User: The target is hemoglobin from Pseudomonadota.

Target sequence: MKSITLFDAVGGESKFIELCEHFYNKVLADPLLAQLFDRPEEDHAGRLAAWFTEVFGGPARHTETRGGFSTMVRSHYGLKITAPQREAWLEYMKQSTTELNWSQQTSDALIGYLNQHSKFSVRDSHAYPKDQPTGKTS

Starting minibinder: PKLSELEVKEKVFRVMGHMAGKPGYNGLNDEEDARAFVREFVKRNPDLDEENLDTAAEIIAEAFDLDEEFAEFLKRLAREIKKELQ

The predicted pose of the binder on its target:
Amino acid sequence: MKSITLFDAVGGESKFIELCEHFYNKVLADPLLAQLFDRPEEDHAGRLAAWFTEVFGGPARHTETRGGFSTMVRSHYGLKITAPQREAWLEYMKQSTTELNWSQQTSDALIGYLNQHSKFSVRDSHAYPKDQPTGKTS
Amino acid sequence: PKLSELEVKEKVFRVMGHMAGKPGYNGLNDEEDARAFVREFVKRNPDLDEENLDTAAEIIAEAFDLDEEFAEFLKRLAREIKKELQ
Repeated sequence: MKSITLFDAVGGESKFIELCEHFYNKVLADPLLAQLFDRPEEDHAGRLAAWFTEVFGGPARHTETRGGFSTMVRSHYGLKITAPQREAWLEYMKQSTTELNWSQQTSDALIGYLNQHSKFSVRDSHAYPKDQPTGKTS
Repeated sequence: PKLSELEVKEKVFRVMGHMAGKPGYNGLNDEEDARAFVREFVKRNPDLDEENLDTAAEIIAEAFDLDEEFAEFLKRLAREIKKELQ
């Protein structure tokens, strides 16, 4: 028998949207992290929820609407993310799952994934220059 | 077909997401966890050559803070499993 996915275990896409909106309220209120998100018109919470939906067993929301894996990875290029910024980011996410009453098991699964993924985000943010806007390739 | 490192990374992270909700899964804490992860990875990516499997093993080891000796173990394990599933 197939085990359930994290998407199913948390209650689906609406739960990821709720989580990411709650999370970004914390992030944008903290100057340490807010400086990484200098485009206020961007739907950061929606983008992150689309990625969580897709990667944890839901529909391919990020690929369909937000550019997919390579776009997500390249968005971190040039940000020069620091270790304190990564640690705070993970802590706000953990707090958000707790405040929204996620089970310990679902919270641990999400945070474990993000702990692993964010190491590459940090490395990439120092290793590659800021990705060029469309039309600036020559 | 040979894939770029970014393409291999995508495949690793998708398996990581698939595994994240499974009961009893809590990362790669022992050989049993590693076998389960690598088996799923190879099943989902049957056409990867040995070079791409080695790249995947290195990405997995970095993601889970595993040392070079464990990364070498993962490379051997992936090749073994690929032969088993053929």

Reply: All structures and binding effects here are model predictions, not experimental findings.

User: The first trial is G17→A in binder helix 1. Is that positive, negative or null for affinity?

Reply: Null, by prediction, so the start remains the baseline. Glycine hardly reaches target V55, F56 and Y113, while alanine's methyl rests against all three. However, binder A20 loses target F56 and binder K22 loses its hydrogen bond to target S3, which may cancel the gain.

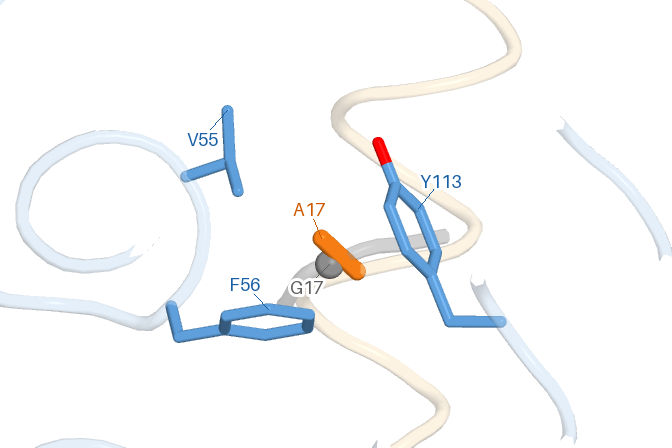
G17→A beside target V55, F56 and Y113, with the old side chain gray, the new one orange and target residues blue. Each close-up shows one of several predicted models, with close polar atoms joined by dashes; some don't hold up in repeat predictions, and the text doesn't count them.

User: Is A20→Y, further along that helix, affinity-enhancing, affinity-reducing or neutral?

Reply: It is predicted to be enhancing and becomes the baseline. Alanine touches target F56, whereas tyrosine lies against target G112, Y113 and Q116. Glycine has no side chain, so G112 plausibly leaves room for a flat ring. Binder K22 again loses its bond to target S3.

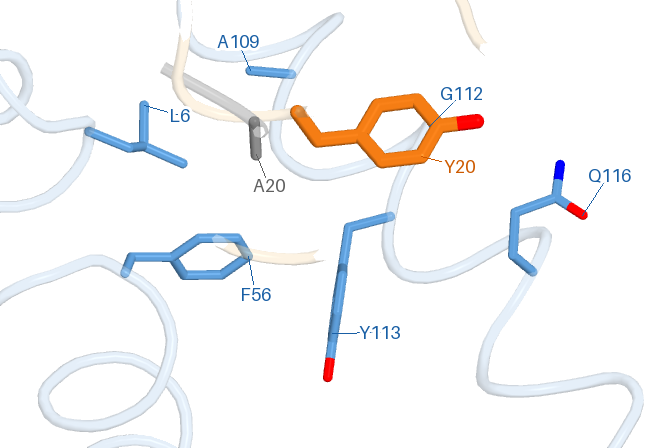
A20→Y with target F56, G112, Y113 and Q116.

User: How does G17→A together with A63→I, in helix 3, affect binding?

Reply: Favourably: predicted binding improves, and both carry forward. A17 again meets target V55, F56 and Y113. I63 keeps alanine's contact with target F120, offering a larger nonpolar surface, but loses the backbone hydrogen bond to target K119. Binder M16 and P23 gain target H117 and Q105, respectively. Neither substitution is tested alone on this baseline, so the credit belongs to the pair.

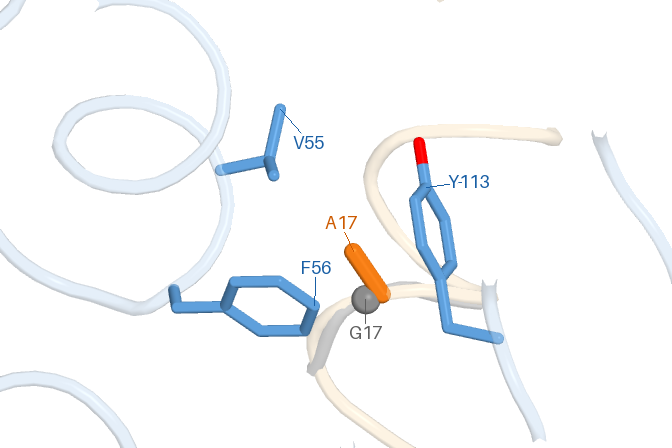
G17→A with target V55, F56 and Y113.

User: Is P23→Y, in a binder loop, better, worse or a tie?

Reply: A predicted tie, so proline stays. Its contact with target Q105 goes, tyrosine only grazes target S3, and binder K22 settles against S3. The ring apparently finds little to cover here.

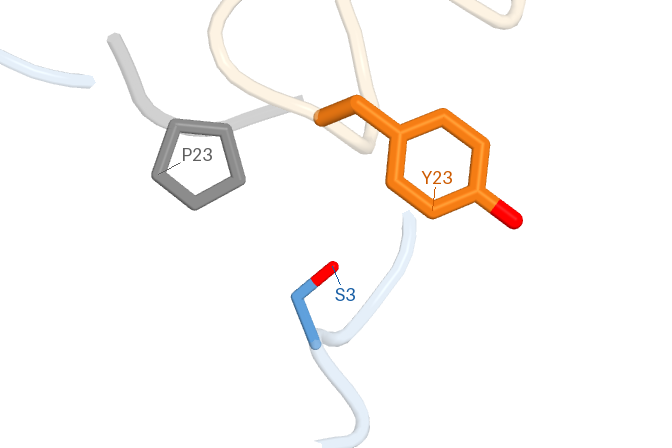
P23→Y near target S3, with the old binder overlaid on the new pose.

User: True or false: F13→N with Y20→T, both in helix 1, weakens binding.

Reply: True, the prediction is far weaker, and both are dropped. F13 contacts target F69, H117 and F120. Asparagine keeps F69 and hydrogen-bonds to target Y113 and H117, but loses F120, as does binder K9. T20 retains only Y113 of tyrosine's three partners. The new bonds seem a poor exchange for two rings, though the blame cannot be divided.

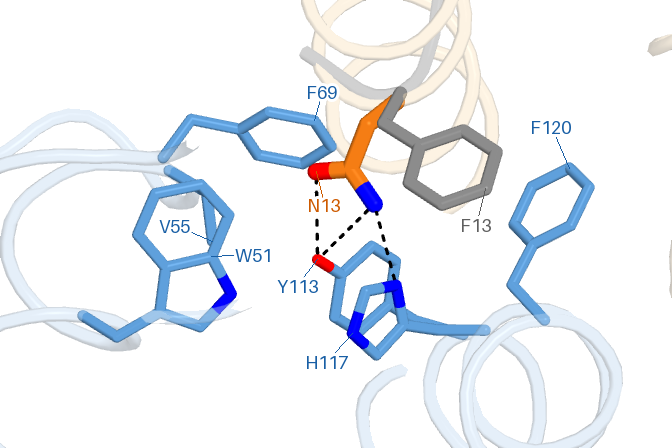
F13→N with target F69, Y113, H117 and F120.

User: How would you rate K9→R in helix 1?

Reply: Positive, most likely, and it joins the baseline. Both residues lie against target F69 and F120 and form a salt bridge with target D124. Lysine also sits close to the positive target R123, while arginine avoids that approach, which may relieve repulsion.

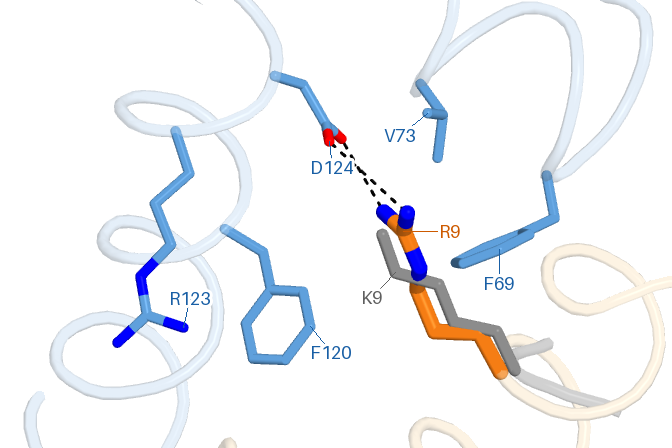
K9→R with target F69, F120, R123 and D124.

User: How would you classify R14→E in helix 1, combined with G24→R in the loop?

Reply: As strongly affinity-reducing in the model, so neither is kept. R14 forms a salt bridge with target E54, and G24 brushes target Q105. Neither replacement makes a lasting contact. Putting an acid near E54 is the likelier culprit, but this trial cannot separate them.

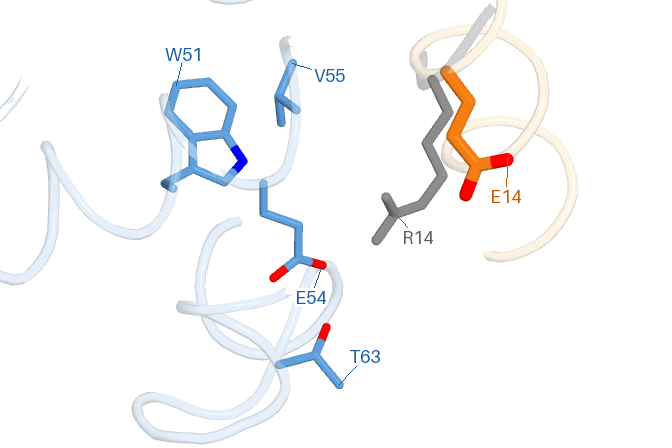
R14→E with target W51, E54 and V55.

User: What is the effect of R14→Y?

Reply: Neutral: computed binding is about the same, and arginine stays. Tyrosine replaces the salt bridge with a hydrogen bond to target E54 and leans on target W51, E54 and V55. That appears to compensate for the lost charge pair.

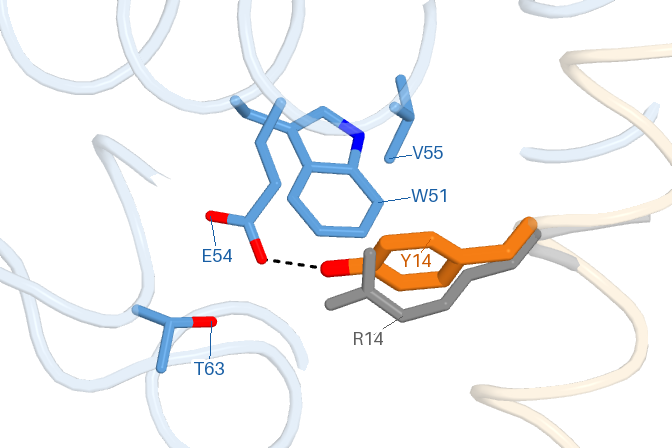
R14→Y with target W51, E54 and V55.

User: Better, worse or tie for E62→P in helix 3?

Reply: Worse, as modelled, so it is discarded. Glutamate rests on target F120 and pairs with target R123, while proline holds neither and may also strain the helix. Binder I59 picks up F120, but binder Y20 loses a hydrogen bond that it makes to target Q116 in the current baseline.

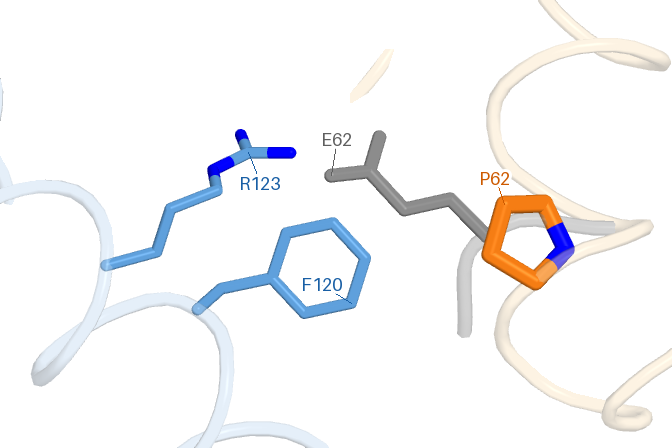
E62→P with target F120 and R123.

User: True or false: F13→Q makes the binder weaker.

Reply: False; predicted binding barely shifts, and phenylalanine stays. Glutamine still reaches target F69 and F120, and hydrogen-bonds to target H117 where the ring presses against it. That may offset contacts lost by binder L6, R9 and Y20 with target S70, F69 and Q116, respectively. A ring is apparently not essential here.

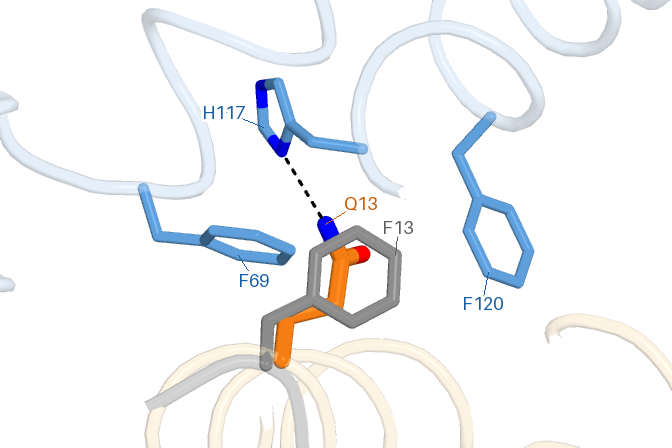
F13→Q with target F69, H117 and F120.

User: Is A17→M positive, negative or null?

Reply: Strongly negative, most likely, so alanine remains. Both touch target V55, F56 and Y113, so the contacts alone don't explain it. The space may simply be too tight for methionine's long side chain.

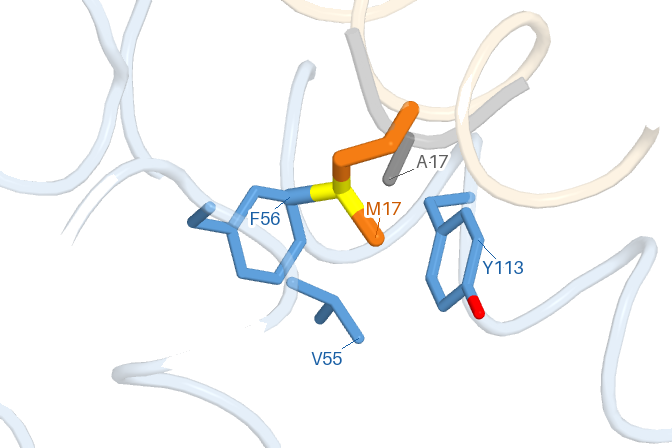
A17→M with target V55, F56 and Y113.

User: Which class does F13→Y fall into?

Reply: Affinity-reducing, by prediction, and it is not kept. Tyrosine has the same target partners, F69, H117 and F120. Binder Y20 loses its bond to target Q116, but that also happens in the neutral F13→Q trial. Since glutamine is tolerated, the added hydroxyl's fit seems a likelier problem than polarity itself.

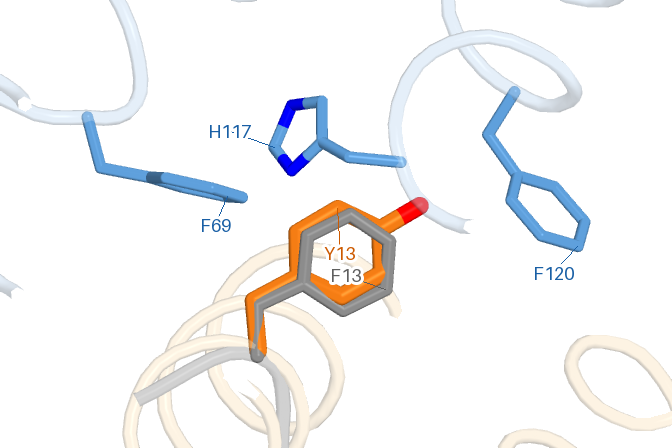
F13→Y with target F69, H117 and F120.

User: What happens with A17→G and Y20→A together?

Reply: Predicted binding suffers greatly, and the baseline stands. Both positions revert to their starting residues. G17 scarcely meets target V55, F56 and Y113, while A20 trades target G112, Y113 and Q116 for F56 alone. The combined loss of packing probably accounts for the drop.

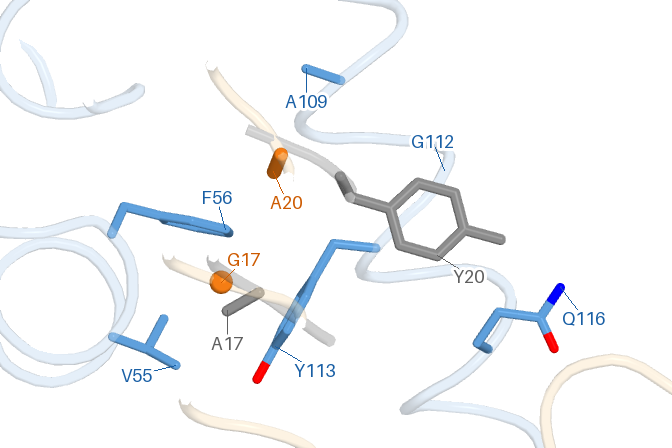
A17→G and Y20→A with target V55, F56, G112, Y113 and Q116.

User: How would you tag R14→E on its own?

Reply: Far worse in the prediction, so arginine stays. The salt bridge to target E54 disappears, and glutamate finds no stable partner. This substitution is thus enough for a large loss without G24→R. Because uncharged tyrosine ties, the cause is probably repulsion from E54 or the lack of any replacement contact.

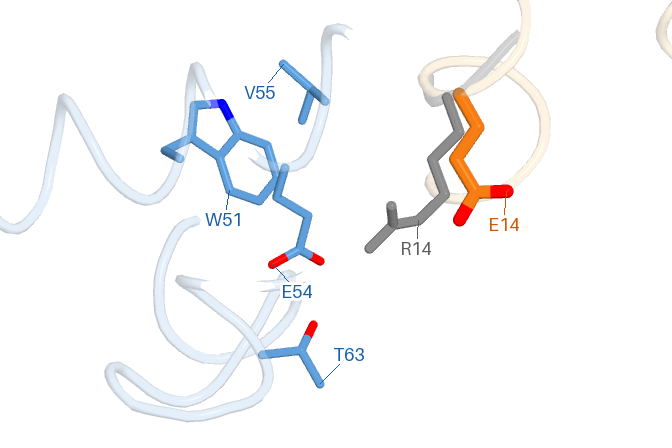
R14→E with target W51, E54 and V55.

User: True or false: A17→S weakens binding.

Reply: False; expected binding hardly moves, and alanine is retained. Serine keeps target V55, F56 and Y113 and adds a hydrogen bond to V55's backbone, which may just repay the cost of burying a hydroxyl. With the methionine result, this suggests small size matters most here.

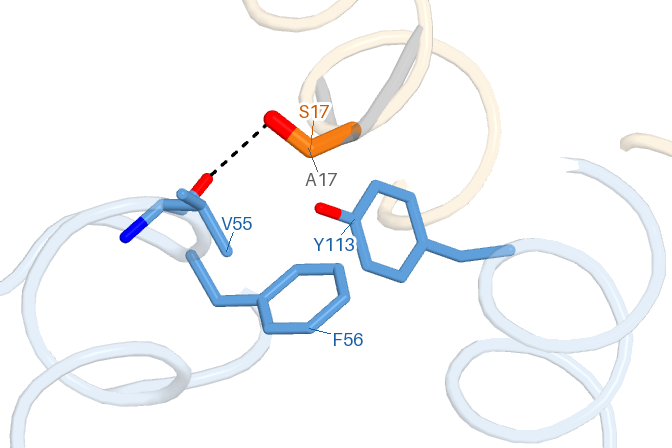
A17→S with target V55, F56 and Y113.

User: What rating does Y20→Q get?

Reply: Strongly negative, most likely, so it is set aside. Glutamine touches target G112 and Y113 but loses both the packing and the hydrogen bond with target Q116. Binder F13 also shifts from target F69 toward Y113 and Q116. A flexible amide seems unable to replace the broad ring.

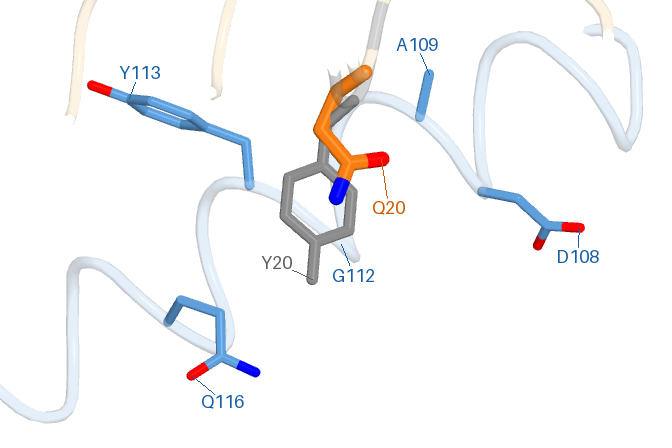
Y20→Q with target G112, Y113 and Q116.

User: And how is Y20→H classified?

Reply: As affinity-reducing in the model, so tyrosine stays. Histidine preserves target G112, Y113 and the hydrogen bond to Q116, but no longer packs against Q116. The loss is smaller than with glutamine, suggesting that a ring helps and a larger one helps more.

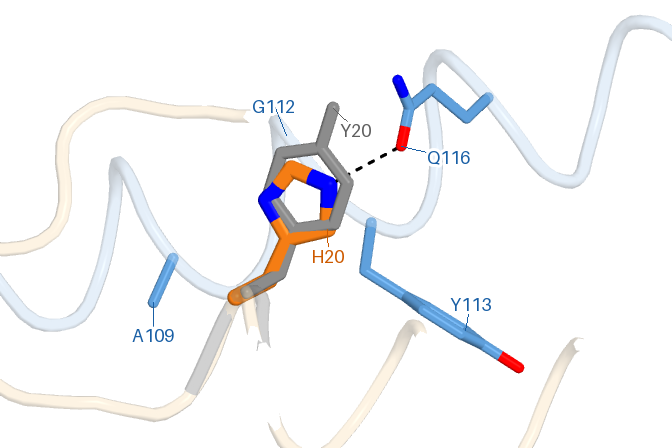
Y20→H with target G112, Y113 and Q116.

User: Which design is best overall, and what does this target want?

Reply: The best carries K9→R, G17→A, A20→Y and A63→I. It is predicted to bind far better than the start, with a confidently modelled interface.

Final sequence: PKLSELEVREKVFRVMAHMYGKPGYNGLNDEEDARAFVREFVKRNPDLDEENLDTAAEIIAEIFDLDEEFAEFLKRLAREIKKELQ

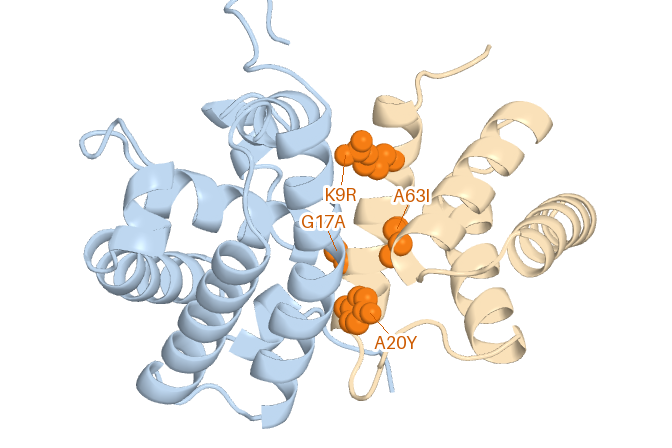
The final complex, with the target pale blue, the binder pale orange and the changed side chains as orange spheres.

The predictions favour an interface carried by binder helix 1. Position 20 wants tyrosine across target G112, Y113 and Q116, and position 17 wants a small residue, alanine or serine, against target V55, F56 and Y113. Position 13 suits phenylalanine or glutamine among target F69, H117 and F120. Arginine is preferred to lysine at 9, facing target D124, and either arginine or tyrosine serves at 14, facing target E54.

From helix 3, binder E62 pairs with target R123, and I63, favoured together with A17, covers target Q116 and F120. Binder L6, E10, M16 and the D65 salt bridge to target K119 also contribute contacts but are untested. The predictions argue against glutamate at 14, methionine at 17, tyrosine at 13, proline at 62 and smaller replacements for Y20.